Changes to a minibinder against an HPt domain-containing protein from Flavobacteriaceae

Target sequence: MGVYSIQKIDELSGGDADFALSIIQVFLEETPQDMYSLEQAIAAENHTLIYQAAHKIKPNVDLLGMVRTHQLILGIEQQGRSNGDLQQIRSDFAESKELLAKAMEQIKVDYKLD

Starting binder sequence: PSERERERARERAERIAFLLVYLFKNNKRMAEKVAKKLLKRLKEEGYGKLVIEIVEKFLELVEAYPEIDDDDDDEAEELLEELEEFLEEQ

Co-folded model of the target and the binder:
Amino acid sequence: MGVYSIQKIDELSGGDADFALSIIQVFLEETPQDMYSLEQAIAAENHTLIYQAAHKIKPNVDLLGMVRTHQLILGIEQQGRSNGDLQQIRSDFAESKELLAKAMEQIKVDYKLD
Amino acid sequence: PSERERERARERAERIAFLLVYLFKNNKRMAEKVAKKLLKRLKEEGYGKLVIEIVEKFLELVEAYPEIDDDDDDEAEELLEELEEFLEEQ
Repeated sequence: MGVYSIQKIDELSGGDADFALSIIQVFLEETPQDMYSLEQAIAAENHTLIYQAAHKIKPNVDLLGMVRTHQLILGIEQQGRSNGDLQQIRSDFAESKELLAKAMEQIKVDYKLD
Repeated sequence: PSERERERARERAERIAFLLVYLFKNNKRMAEKVAKKLLKRLKEEGYGKLVIEIVEKFLELVEAYPEIDDDDDDEAEELLEELEEFLEEQ
């Protein structure tokens, strides 16, 4: 299992490179801000904001085949909705942040982007 | 353009419409930004008019839908139907 995969995008698009690249560019542009918002929501210990921020990230990491990251974000989202354990949320966020950073760096290398 | 080229262009437009609606169901903002990036790339590469038009039509239609809605599956189905009707008219 790689750090990310465009397999889902390819299966849905029939291998459309223009579509895949467009998704990748938007992902790279938007994800740092989305992760920052989640980080701030967690620091504020605000479960509603945690839910909302995780909900926004969830479909994007799923689409790029980031299986473990998606599982962690989904768990954070669910705990935000249910006023769940902040210690678990912090632990899952820390792991997801590291995995996401590795995936984004690999994507930049693979597509020769900044 | 040959019949084969027209068929491939139509097939691509249909797939793109489906994918943009798929993104819309999950994140309208993401779908809009992807559509704008895609449109720019398609125009720069000189791809066929039909594919460009479906992306432009998608952007026109999404202005009518809220970003968050508990019934977004219904809105996504309506959006896809309108895009498919647009393609039939081309």

All structures and outcomes here are computed predictions, and none comes from measurement.

1. Binder arginine 41, in helix 2, forms a salt bridge with target Asp18 and touches Leu21. If it changes to isoleucine, the binder is predicted to bind more strongly, and this becomes the working design. Ile41 rests against target Asp18, Leu21 and Ser22, suggesting that a compact, branched hydrophobic side chain suits this helical surface better than a flexible charged one.

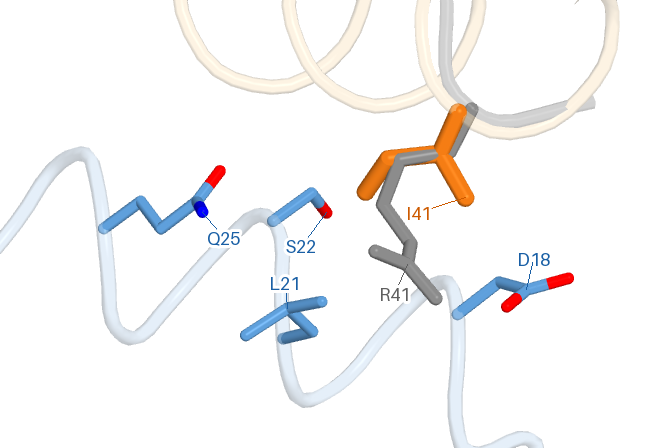
Arginine 41 to isoleucine, with the old side chain gray, the new one orange, and target Asp18, Leu21, Ser22 and Gln25 blue. The close-ups each come from a single predicted structure, whose polar contacts are dashed; the text goes by what most predictions agree on, which may be fewer bonds.

2. Binder glutamate 45, in helix 2 near the like-charged target Asp18, changes to arginine. This variant underperforms the working design in predicted binding and is dropped. Arg45 forms a salt bridge with target Asp18 and binder helix 1 gains contacts, so the contacts do not explain the loss.

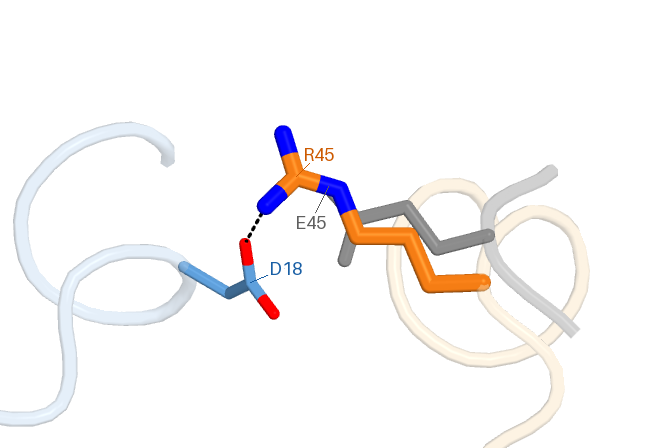
Glutamate 45 to arginine, beside target Asp18.

3. Binder arginine 12 changes to glutamine, and valine 34 to isoleucine. Arg12, in helix 1, pairs with target Asp16 and Asp18, while Val34, in helix 2, touches target Ile23 and Val26. The variant shows far poorer predicted binding and is dropped. Ile34 keeps the same partners, but Gln12 only hydrogen bonds to target Asp16. Lost charge pairing is a plausible cause, though neither change is tested alone.

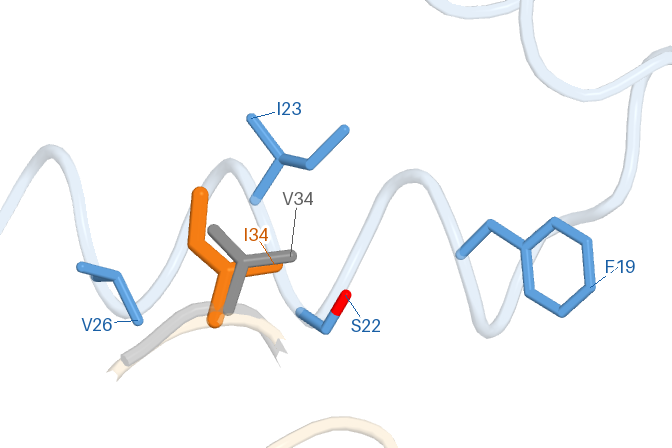
Valine 34 to isoleucine, with target Phe19, Ser22, Ile23 and Val26.

4. Binder lysine 37, in helix 2, lies along target Ser22, Gln25 and Val26 and pairs with Glu29. Under a change to arginine, predicted affinity hardly moves, and lysine stays. Arg37 keeps the same contacts, so either long, positive side chain appears to serve.

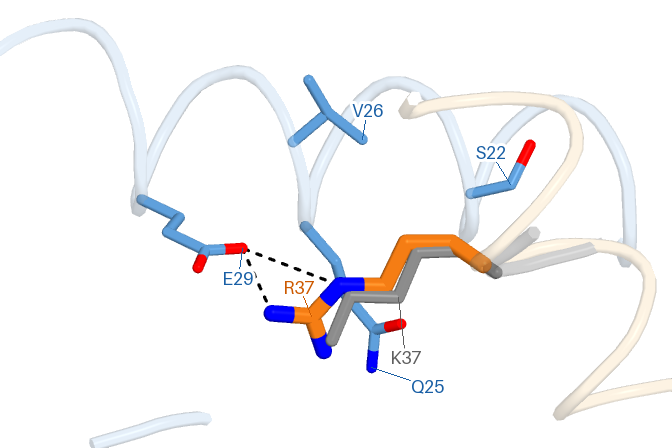
Lysine 37 to arginine, with target Ser22, Gln25, Val26 and Glu29.

5. In binder helix 1, arginine 15 changes to leucine and leucine 23 to arginine. The old residues touch target Ser13 and Phe19, respectively. Against the working design, the pair likely loses heavily on predicted binding and is dropped. The binder cannot be placed reliably on the target, leaving its new contacts unknown. A charge beside the target's hydrophobic Phe19 may be costly, as may losing Arg15.

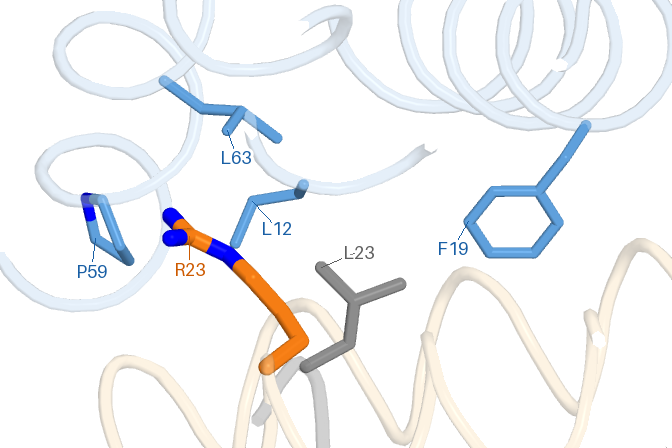
Leucine 23 to arginine, with target Leu12, Phe19, Pro59 and Leu63.

6. Binder tyrosine 47 sits in a loop without lasting target contact. If it changes to glutamate, the binder is expected to bind about as strongly, and tyrosine stays. Glu47 does not engage the target either, which probably explains the tie.

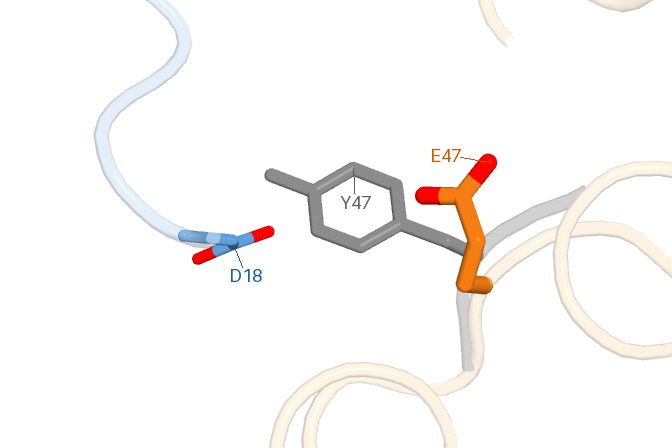
Tyrosine 47 to glutamate, with target Asp18.

7. Binder asparagine 27, a loop residue grazing target Lys56 and Asn60, changes to serine. The variant's predicted binding parallels that of the working design, and it is not kept. The shorter Ser27 makes no persistent contact, suggesting that these light touches contribute little.

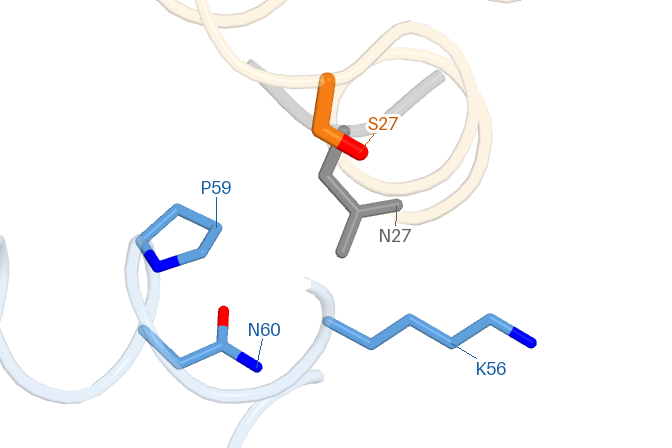
Asparagine 27 to serine, with target Lys56, Pro59 and Asn60.

8. Binder arginine 12 changes to valine, and arginine 15 to histidine. Arg12 pairs with target Asp16 and Asp18, and Arg15 touches target Ser13. The variant shows much poorer predicted binding and is dropped. Val12 has no stable hold on the target, and His15 only brushes target Leu12. The missing salt bridges may again matter, but the two effects cannot be separated.

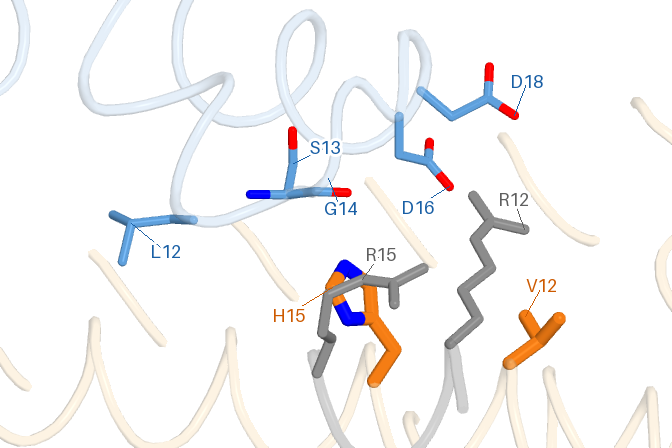
Arginine 12 to valine and arginine 15 to histidine, with target Leu12, Ser13, Asp16 and Asp18.

9. Binder methionine 30, in helix 2, touches target Val26 and Asn60. Under a change to phenylalanine, predicted affinity moves upward, and the change joins the working design. Phe30 keeps those partners and also reaches target Ile23 and Phe27. Its broad, rigid ring probably fills this largely hydrophobic patch better than flexible methionine does.

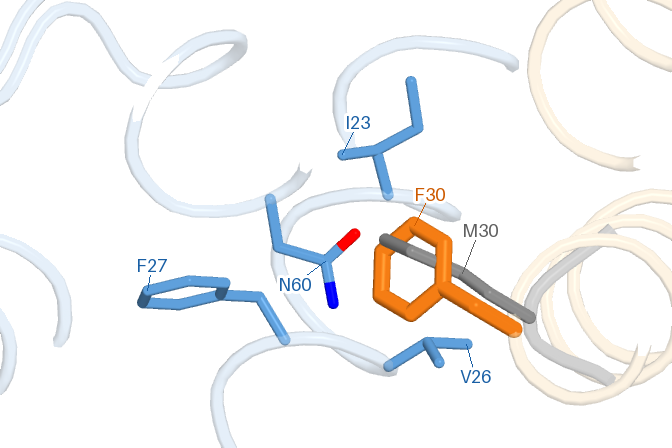
Methionine 30 to phenylalanine, with target Ile23, Val26, Phe27 and Asn60.

10. Binder arginine 12 changes to histidine, and isoleucine 41 to leucine. Arg12 pairs with target Asp16 and Asp18, and Ile41 covers target Asp18, Leu21 and Ser22. Against the working design, the pair is predicted to lose by a wide margin and is dropped. His12, shorter and mostly uncharged, only hydrogen bonds to target Asp16, while Leu41 misses target Ser22. Either loss could contribute.

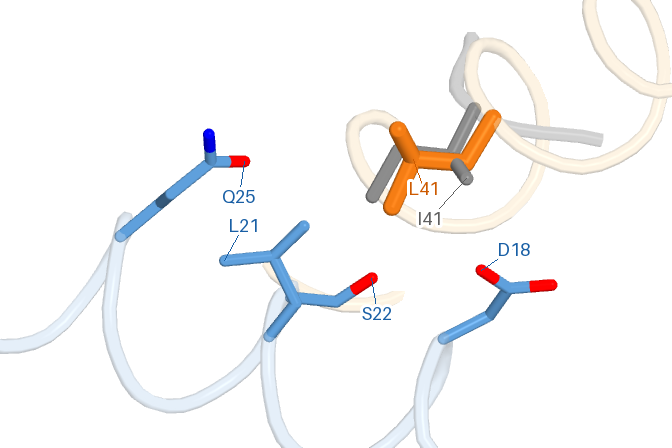
Isoleucine 41 to leucine, with target Asp18, Leu21, Ser22 and Gln25.

11. Binder leucine 19 changes to alanine, and lysine 37 to arginine. Leu19, in helix 1, touches target Leu12, Ser13 and Phe19, while Lys37 meets target Ser22, Gln25, Val26 and Glu29. With both changes, the binder is predicted to bind more strongly, and both enter the working design. Ala19 still touches target Leu12 and Phe19, and Arg37 adds a hydrogen bond to target Gln25. The earlier tie for Arg37 alone hints that the smaller residue 19 improves the fit, but that test preceded Phe30, so the credit remains uncertain.

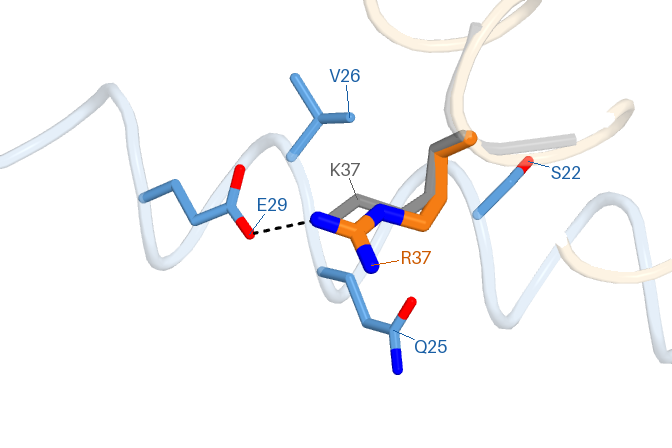
Lysine 37 to arginine, with target Ser22, Gln25, Val26 and Glu29.

12. Binder glutamate 45, still close to target Asp18, changes to arginine in the updated working design. Predicted binding parallels that design's, and glutamate stays. Arg45 replaces a like-charge approach with a salt bridge to target Asp18, which may add little because binder Arg12 already pairs with that residue.

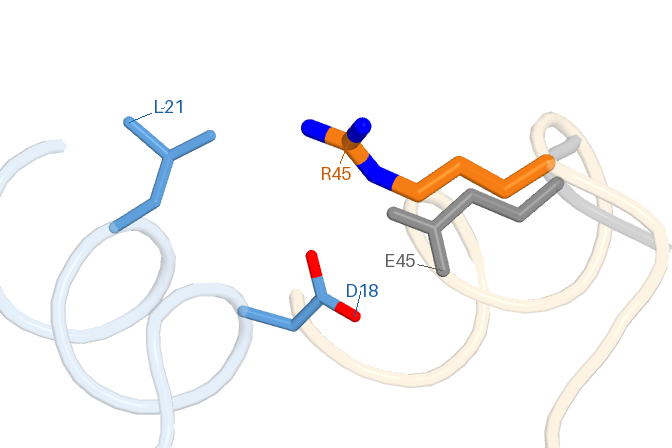
Glutamate 45 to arginine, with target Asp18 and Leu21.

13. Binder alanine 19, which sits against target Leu12 and Phe19, changes to glycine. The variant shows poorer predicted binding and is dropped. Gly19 scarcely reaches either residue, and binder Ile41 loses target Leu21 and Ser22. Alanine's methyl group probably supplies useful packing, and glycine may also loosen the helix.

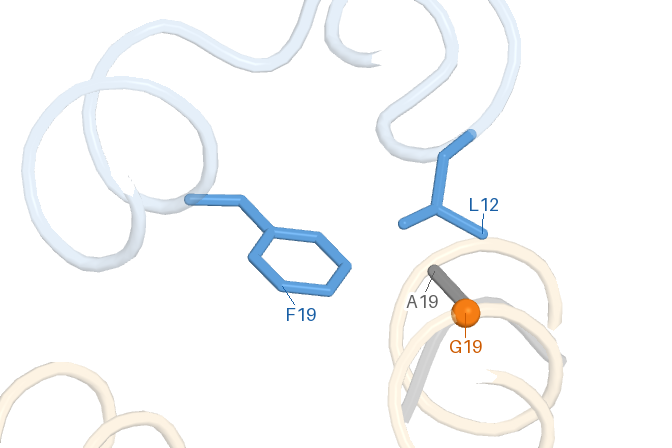
Alanine 19 to glycine, with target Leu12 and Phe19.

14. Binder asparagine 26, in helix 1, changes to glutamine, and glutamate 45 to arginine. Asn26 grazes target Pro59, and Glu45 lies near target Asp18. Under these changes, predicted affinity stays about level, and neither is kept. The longer Gln26 settles against target Pro59 and Arg45 pairs with target Asp18, apparently for little net benefit.

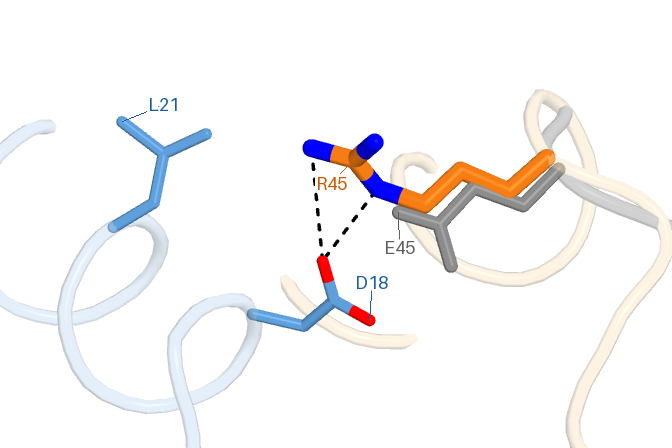
Glutamate 45 to arginine, with target Asp18 and Leu21.

15. Binder arginine 15 changes to tryptophan, and alanine 19 back to leucine. Arg15 touches target Ser13, and Ala19 touches target Leu12 and Phe19. Against the working design, the pair is expected to lose heavily on binding and is dropped. Trp15 lies against target Leu12 and Leu19 adds target Leu63, but binder Arg12 loses target Asp18, and binder Leu23 loses target Phe19. The combined bulk may shift helix 1.

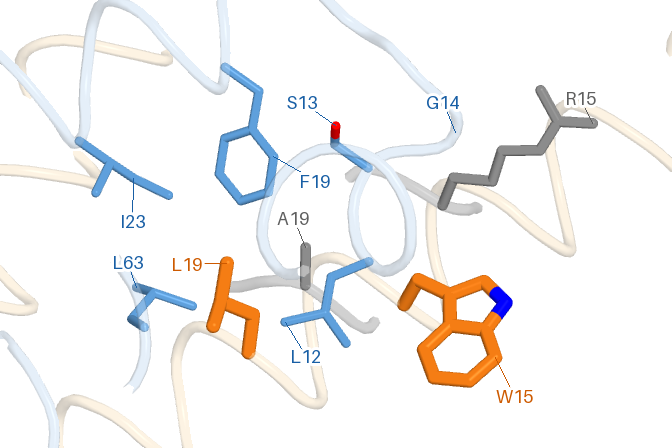
Arginine 15 to tryptophan and alanine 19 to leucine, with target Leu12, Ser13, Phe19 and Leu63.

16. In binder helix 2, alanine 35 changes to glycine and glutamate 45 to arginine. Ala35 has no regular target partner, and Glu45 is near target Asp18. With both changes, the binder is predicted to bind about as strongly, and neither is kept. Gly35 also stays off the target, and the salt bridge from Arg45 to target Asp18 again brings no evident gain.

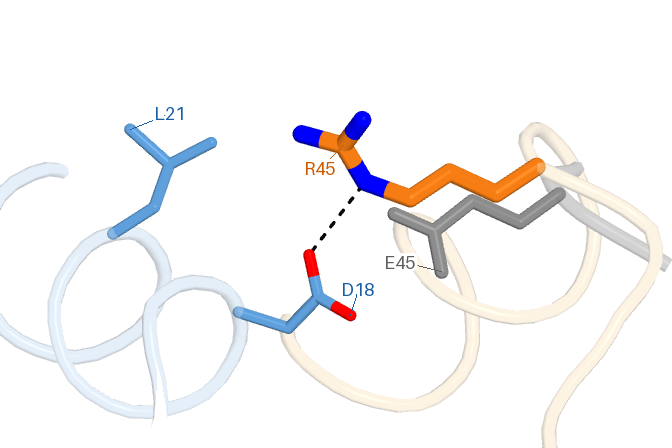
Glutamate 45 to arginine, with target Asp18 and Leu21.

17. Binder lysine 40, in helix 2 without sustained target contact, changes to glutamate. The variant matches the working design in predicted binding and is not kept. Glu40 is likewise outside the interface, which probably explains why reversing the charge is tolerated.

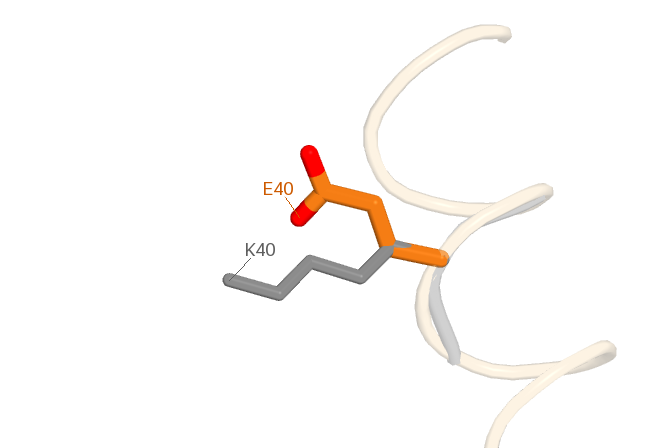
Lysine 40 to glutamate, with no target residue near enough to draw.

18. Binder leucine 23, now against target Phe19 and Ile23, changes to valine. The variant shows essentially unchanged predicted binding, and leucine stays. Val23 only skims target Phe19, Ile23 and Leu63, while binder Phe30 regains contact with target Phe27, perhaps offsetting the looser packing.

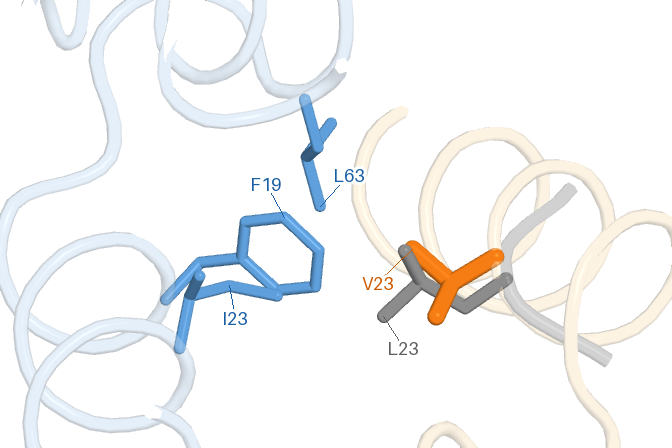
Leucine 23 to valine, with target Phe19, Ile23 and Leu63.

The best design carries leucine 19 to alanine, methionine 30 to phenylalanine, lysine 37 to arginine and arginine 41 to isoleucine. It is predicted to bind far better than the starting binder, with a confidently modelled interface.

Final binder sequence: PSERERERARERAERIAFALVYLFKNNKRFAEKVAKRLLKILKEEGYGKLVIEIVEKFLELVEAYPEIDDDDDDEAEELLEELEEFLEEQ

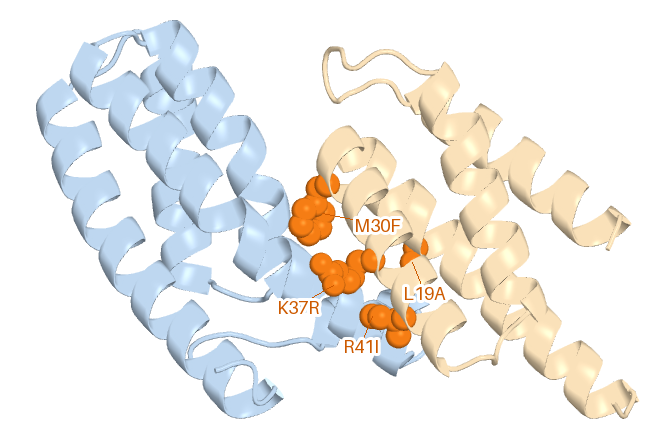
The final complex, with the target pale blue, the binder pale orange and the changed side chains as orange spheres.

The predictions favor hydrophobic side chains sized to the target surface. In binder helix 2, that means an aromatic Phe30 by target Val26 and Asn60, and a branched Ile41 by target Leu21 and Ser22, with binder Val34 and Leu38 covering the surface between them. Binder position 19 appears best small but not bare, with alanine against target Leu12 and Phe19, while position 23 accepts leucine or valine.

They also favor keeping long, positive side chains on the binder: Arg12 facing target Asp16 and Asp18, Arg15 beside target Ser13, and arginine or lysine at 37 facing target Glu29. Every variant that replaces Arg12 or Arg15 is predicted to bind far worse, although each carries two changes. Glycine at binder position 19 is best avoided, and a charge at 23 or added bulk at both 15 and 19 is suspect. An extra salt bridge from binder position 45 offers no predicted gain, nor do the changes tried at 26, 27, 35, 40 and 47.